The target was a HIT domain-containing protein from Microbacterium.

Target sequence: MPDQTDERADARQDCPLCAEFESTPHVLARTPHAVAFIPPWSRGVPSVAVVPRVHAQSFEKMGFDEFESTFEAAVEIMPSLRKAFDPEGMNFWWDEGAAAGQVLPHTFIELACRFQDSDYRYRPLDELPLRPDGEREAIHKRVLDEMGRDGV

Starting nanobody, numbered sequentially along the chain: QVQLQESGGGLVQAGGSLRLSCTVSGRTGGINALGWFRQAAGKGREFVAAMRWSGGRTYHTDSVKGRFTISKDSAKNTMYLQMNSLKPEDTAVYYCAHLLGFSSRSGRLEVLNWGQGTQVTVSS

Predicted structure:
């Protein structure tokens, strides 16, 4: 009989998120269940993607330990992100389903710094520009410096 | 690096006005912030004004507040500095800058790249 893991996949070569955490130099943390990194797309503010290693469309389609570890990794980065950029607020979200703007069949958590007069308007991933030249690297360095660790 | 090109500098009498422009090119979607700095002869570069690009929040140093206004035209990828009531002490080279992480609360500011500068000379 198939078990619960038959309804999901490990990392996939054809998934941009799976490929990204295998290759990106902009990693903030790697855990057994998740990778956190500075994403290549821009919301006009500093942000972090926290991606579960399991390739699942929904958090309900993974083990609780996998979800918990992914959420914990996101929460553990928040203080460093606050120290790095002194935001006035933060968003913490994920997308599930096309109606919610999910464009990749690999759910993840995004954290974004917010400032007074930030544009709150949500935009799906495929509508976002790539980060301006130099910004991804600078955000990465600044968050790492506040974490006091070399991306672990 | 994004490219930054200033224009609009020149000679003006005290009490006059100038508008500087900074056109930004390269990969510019989702820019965090842009700003203006200036450097008088024999001095270091000093902050003048900054603007978050995705919102409308602007910041001005005290010595120019009420006289200078930073603004943008997003469709043209252009930032402006409107300088009114100019004084001889405003004489400087004005630089456009690509900024990251500007915070008025912490004073944190990082310049990622500079334009080449435009001279503003205010005669008495």
């Amino acid at each position: 009989m198939p078990d619960q893991t038959d309804e999901r996949a490990d990392a996939r070569q054809d998934c941009p998120l799976c490929a990204e955490f295998e290759s990106t130099p902009h990693v903030l943390a790697r855990t057994p269940h998740a990778v956190a990194f500075i994403p290549p797309w821009s919301r006009g503010v500093p942000s972090v993607a926290v991606v579960p290693r399991v390739h699942a469309q929904s958090f309900e389609k993974m083990g609780f330990d996998e979800f918990e570890s992914t959420f914990e990794a996101a929460v553990e980065i928040m203080p460093s992100l606050r120290k790095a950029f002194d935001p006035e607020g933060m968003n913490f979200w994920w997308d599930e389903g096309a109606a919610a703007g999910q464009v990749l069949p690999h759910t993840f958590i995004e954290l974004a710094c917010r400032f007074q007069d930030s544009d709150y308007r949500y935009r799906p991933l495929d509508e976002l520009p790539l980060r301006p030249d130099g910004e991804r690297e600078a955000i990465h360095k600044r968050v790492l410096d506040e974490m006091g660790r070399d991306g672990v | 690096q994004v490219q930054l090109q200033e224009s609009g500098g020149g000679l003006v009498q005290a009490g006059g006005s100038l508008r500087l422009s900074c056109t930004v090119s390269g990969r510019t979607g989702g820019i965090n912030a842009l700003g203006w700095f200036r450097q008088a002869a024999g001095k270091g570069r000093e902050f003048v004004a900054a603007m978050r690009w995705s919102g409308g929040r602007t910041y001005h140093t005290d010595s120019v507040k009420g006289r200078f206004t930073i603004s943008k035209d997003s469709a043209k990828n252009t930032m402006y500095l409107q300088m009114n009531s100019l004084k001889p002490e405003d004489t400087a080279v004005y630089y456009c800058a690509h900024l990251l992480g500007f915070s008025s609360r912490s004073g944190r500011l990082e310049v990622l790249n500079w334009g080449q500068g435009t001279q503003v000379t205010v005669s008495s």

All structures and binding outcomes were computed from models of the complex rather than measured.

## Candidate 1: G56P+R57H

In the binder's CDR2, G56 grazed target D117, while R57 formed a salt bridge with target E88. With G56P+R57H, the binder was predicted to bind less avidly, and the starting design remained the parent sequence. Both new residues rested against D117, but the salt bridge was gone. That loss or the rigidity of proline could have been responsible.

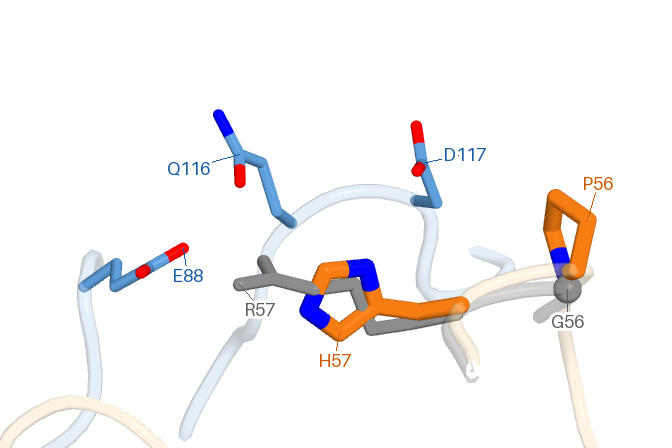
G56P+R57H, with old side chains in gray, new ones in orange, and target E88, Q116 and D117 in blue. Throughout, dashed lines are the polar contacts of just the one model drawn; some don't hold up in repeat predictions, and the text doesn't count them.

## Candidate 2: R57S

R57S alone replaced the arginine that paired with target E88. Of the parent sequence and this variant, the better predicted binder was the variant, which was carried forward. S57 hydrogen-bonded to target D117 through both backbone and side chain, and binder R108 gained a backbone hydrogen bond to target R142. A small hydroxyl near D117 apparently more than repaid the lost salt bridge.

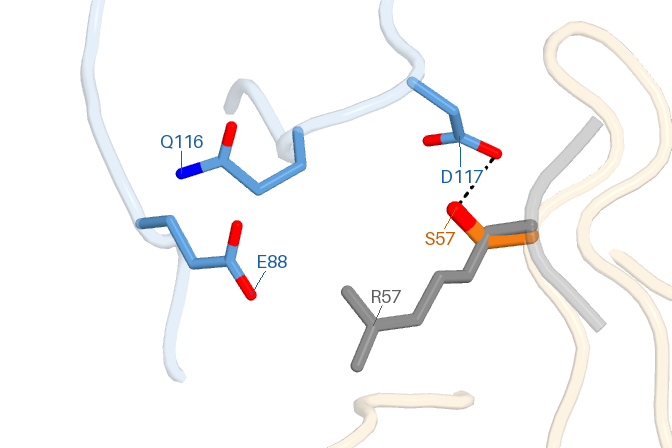
R57S beside target E88, Q116 and D117.

## Candidate 3: G29Q

G29 in CDR1 made only glancing contact with target P129, L130 and P132. Following G29Q, the modelled complex showed impaired binding, and glycine was retained. Glutamine brushed the same residues, suggesting that it restricted the loop without offering a useful interaction in return.

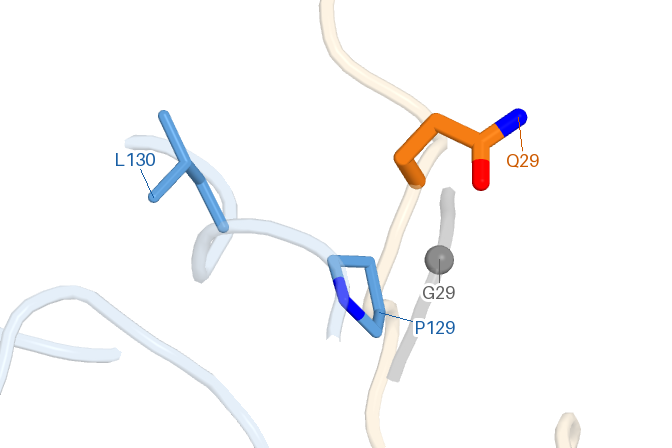
G29Q near target P129 and L130.

## Candidate 4: I31D

I31, also in CDR1, lay against target P132. With I31D, the binder was expected to bind far less avidly, and the replacement was discarded. The variant could not be placed reliably on the target, so its contacts were unknown. Putting a charge at a nonpolar contact was a plausible cause.

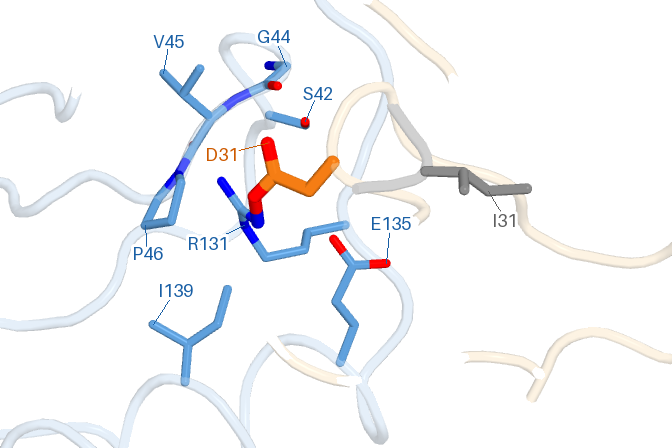
I31D with target S42, G44, V45, P46, R131, E135 and I139.

## Candidate 5: R52G

R52G removed a CDR2 side chain that leaned on target F115 and formed a salt bridge with target D117. Of the two sequences, the parent was by far the better predicted binder and was kept. Glycine made no persistent contact, and binder R108 lost its hydrogen bond and packing with target R142. New contacts from binder N32 to target V45 and E135 did not compensate, probably because arginine had supplied both packing surface and complementary charge.

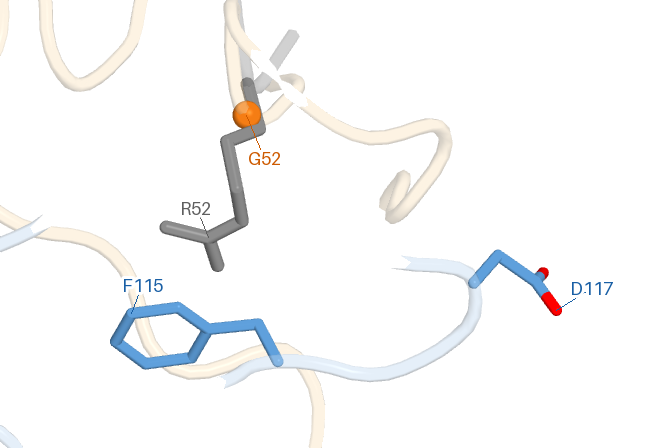
R52G beside target F115 and D117.

## Candidate 6: G101F

G101 in CDR3 only skimmed target F85 and R142. Following G101F, the complex showed improved binding in the prediction, and the variant became the parent sequence. The ring packed against target F85, F115 and R142, probably filling space that glycine had left open. Binder R52, L100 and S103 also gained contacts, although R108 lost several, including a salt bridge with target E146.

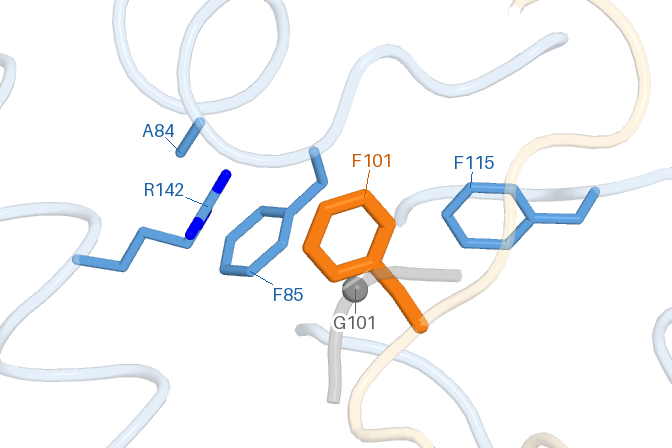
G101F among target A84, F85, F115 and R142.

## Candidate 7: G29H

Binder G29 now lightly touched target S42 and the stretch from P129 to P132. With G29H, the binder was predicted to hold the target less avidly, so the parent sequence stood. Histidine did rest on P129, but this contact may have been worth less than the backbone freedom of glycine.

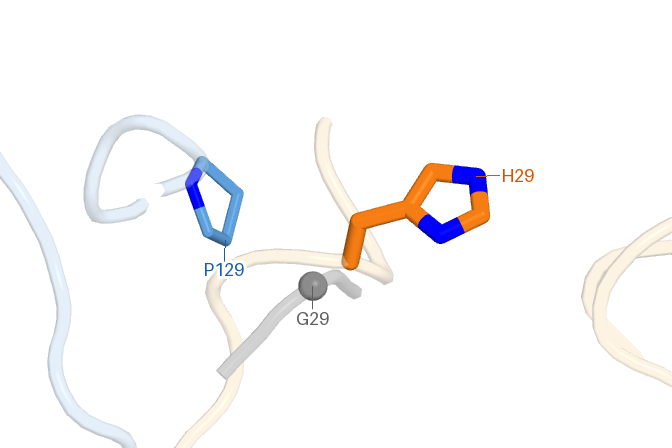
G29H next to target P129.

## Candidate 8: S104R

S104R replaced a CDR3 serine that hydrogen-bonded to target E88. Neither the parent sequence nor the variant emerged as the better predicted binder, and serine stayed. Arginine formed a salt bridge with target D117 instead, apparently trading one polar interaction for another of similar value.

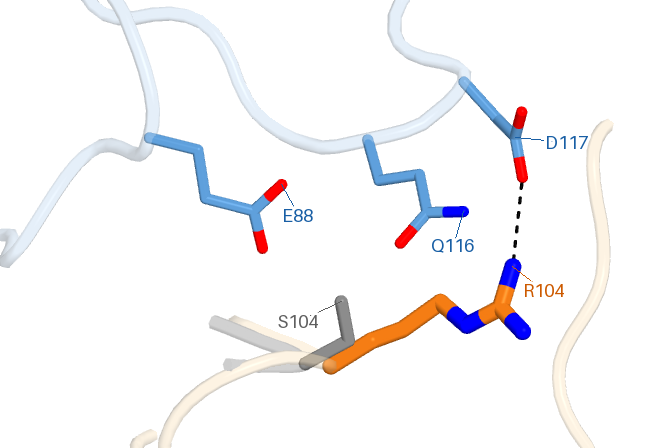
S104R with target E88, Q116 and D117.

## Candidate 9: G30S

The backbone of G30 in CDR1 hydrogen-bonded to target S42. Following G30S, computed binding was severely impaired, and the replacement was dropped. Serine merely grazed target S42, G44, P129 and E135. Binder R27 lost its bonds to target R131 and D133, and binder H98 its hydrogen bond to E135, suggesting that even a small side chain here unseated the loop.

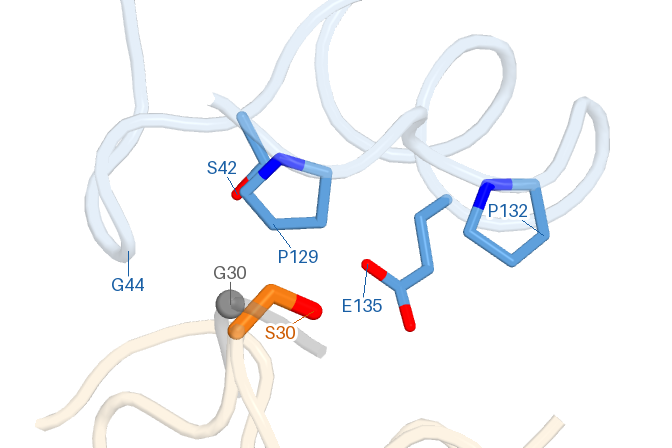
G30S among target S42, G44, P129, P132 and E135.

## Candidate 10: R105P

R105 in CDR3 engaged three target residues, forming a salt bridge with D86, hydrogen-bonding to the P87 backbone, and meeting E88 through packing and its own backbone hydrogen bond. With R105P, the binder was expected to bind less avidly, and arginine was kept. Proline, lacking both a charge and an amide hydrogen, presumably could not reproduce these bonds, and it made no stable contact. Elsewhere in the binder, G30 lost its hydrogen bond and R52 exchanged contacts.

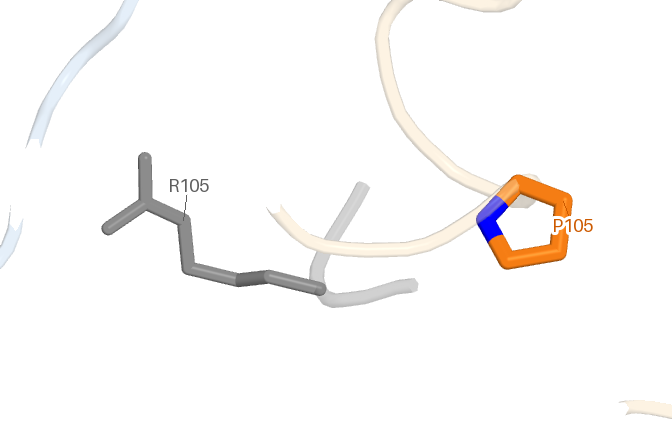
R105P, with the old binder overlaid on the new pose and no target residue near enough to draw.

## Candidate 11: F101L

F101L replaced the CDR3 ring that sat against target F85, F115 and R142. Of the two, the parent sequence was much the better predicted binder and was retained. Leucine scarcely reached F115, and binder F102 took up the contacts with F85 and R142. Since glycine had also been inferior to phenylalanine, the site seemed to reward a broad aromatic surface, for which leucine's hydrophobicity was no substitute.

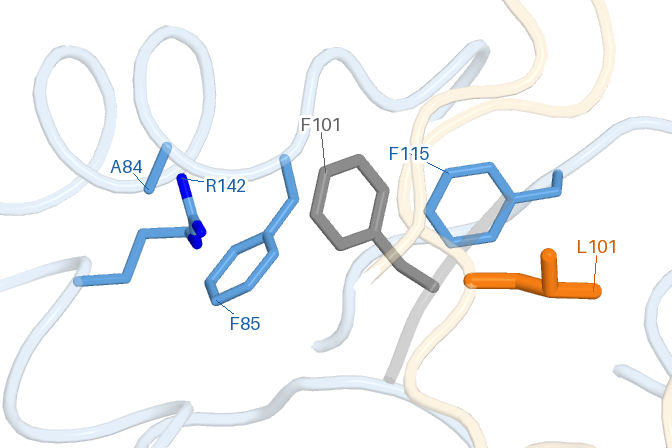
F101L among target A84, F85, F115 and R142.

## Candidate 12: F102I

The neighbouring binder residue, F102, had only marginal contact with target F115. Following F102I, the modelled complex showed greatly impaired binding, and the variant was set aside. Isoleucine settled against target R142, while binder F101 lost that contact and L100 its packing with target E135. F102 may therefore have mattered mainly by positioning its neighbours.

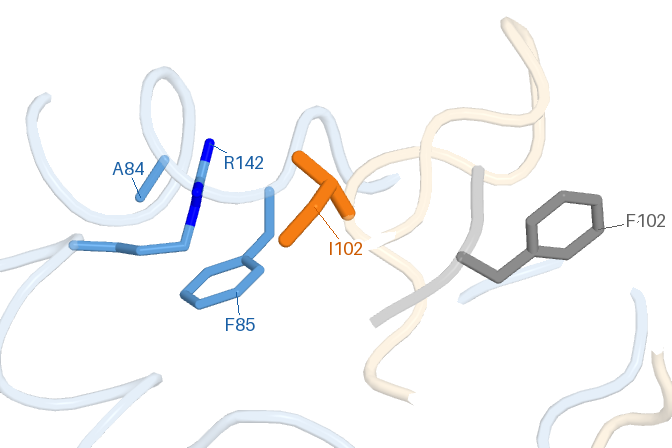
F102I near target A84, F85 and R142, with the old binder overlaid on the new pose.

## Candidate 13: L100V+R108G

In CDR3, L100 lay against target helix residues E135, A138 and I139. Binder R108 hydrogen-bonded to the backbones of target K83 and A84, touched D86, and sat near the like-charged R142. With L100V+R108G, the binder was predicted to bind much as before, and the parent sequence was kept. The pose shifted: valine reached E135 and A138 but not I139, and glycine only brushed R142. Relief of charge repulsion may have offset the lost contacts, although the two effects could not be separated.

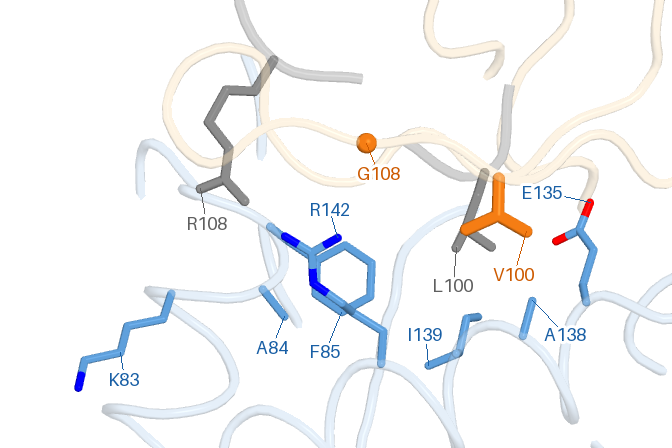
L100V+R108G with target K83, A84, F85, E135, A138, I139 and R142.

## Candidate 14: G29Y+E110F

G29Y+E110F altered both the CDR1 glycine that skimmed target S42 and P129 to P132 and the CDR3 glutamate that formed a salt bridge with target R142. The better predicted binder, by a wide margin, was the parent sequence, which stayed in place. No dependable pose was obtained for the variant. Crowding in CDR1, removal of the negative charge, or both could have contributed.

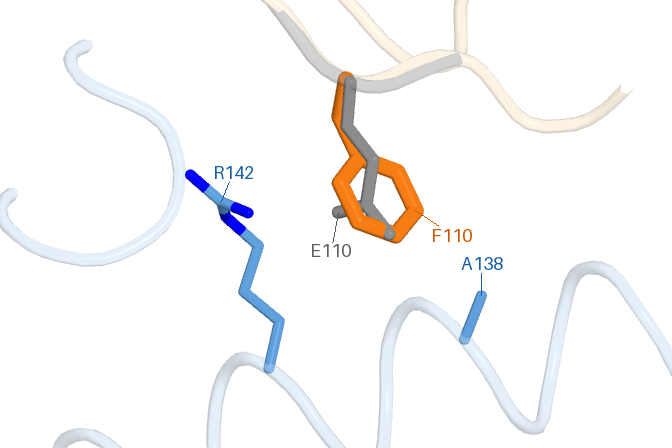
E110F beside target A138 and R142.

## Candidate 15: G29N

G29N placed a short amide on the same binder glycine, at the fringe of target S42 and P129 to P132. Following this replacement, the complex showed impaired binding in the model, and glycine was again retained. Asparagine rested on P129, as histidine had. The shared outcome of three different single replacements pointed to a need for glycine's flexibility or small size.

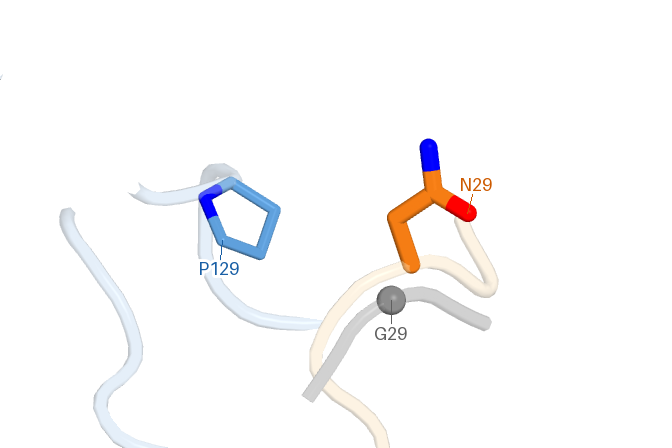
G29N next to target P129.

## Candidate 16: L34M+G55Y

L34 in CDR1 had no lasting contact with the target, and G55 in CDR2 just reached target D117. With L34M+G55Y, the binder was predicted to bind more avidly, and both replacements were adopted. M34 still did not engage the target, whereas Y55 hydrogen-bonded to the backbone of target R43 and packed against G44, D117, D119 and Y120. Binder R52 regained its salt bridge with D117, while F101 and S103 lost their packing with target F115. The tyrosine's contacts offered a plausible explanation, but neither replacement was tested alone.

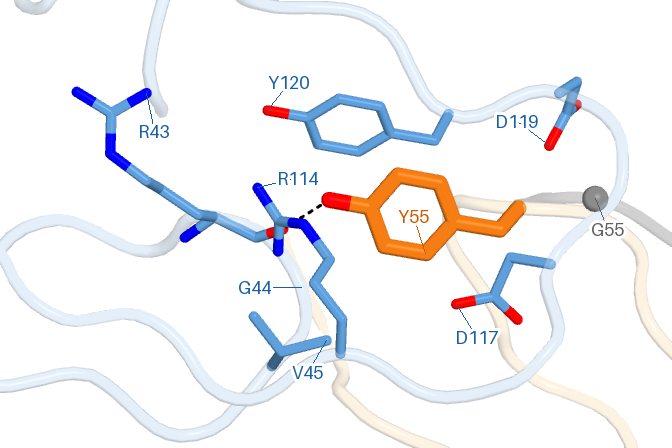
G55Y among target R43, G44, V45, R114, D117, D119 and Y120.

## The resulting design

The best design carried L34M+G55Y+R57S+G101F. It was predicted to bind far better than the starting nanobody, through a confidently modelled interface.

Final sequence: QVQLQESGGGLVQAGGSLRLSCTVSGRTGGINAMGWFRQAAGKGREFVAAMRWSYGSTYHTDSVKGRFTISKDSAKNTMYLQMNSLKPEDTAVYYCAHLLFFSSRSGRLEVLNWGQGTQVTVSS

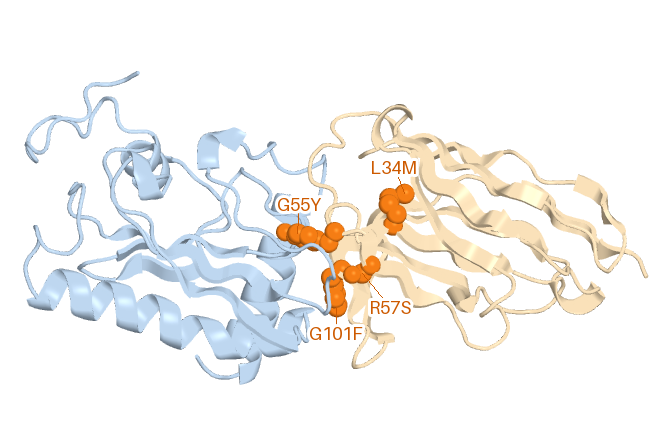
The final complex, with the target in pale blue, the binder in pale orange, and side chains that differ from the start as orange spheres.

In the binder's CDR3, the predictions favored an aromatic residue at 101 against target F85 and R142, supported by phenylalanine at 102. Around it, an aliphatic residue at 100 met the target helix at A138, binder R105 paired with target D86, and binder E110 with target R142. In CDR2, they favored arginine at 52 and a small hydroxyl side chain at 57, both directed at target D117, together with tyrosine at 55, tested only alongside M34. In CDR1, they favored glycines at 29 and 30 and a nonpolar residue at 31 against target P132, with binder R27 and N32 bonding to target D133 and E135, respectively.

The predictions argued against side chains at binder positions 29 and 30, a negative charge at 31, truncation at 52, proline at 105, and aliphatic substitutes at 101 or 102. A new contact alone did not ensure better predicted binding, particularly when it displaced those of neighbouring residues.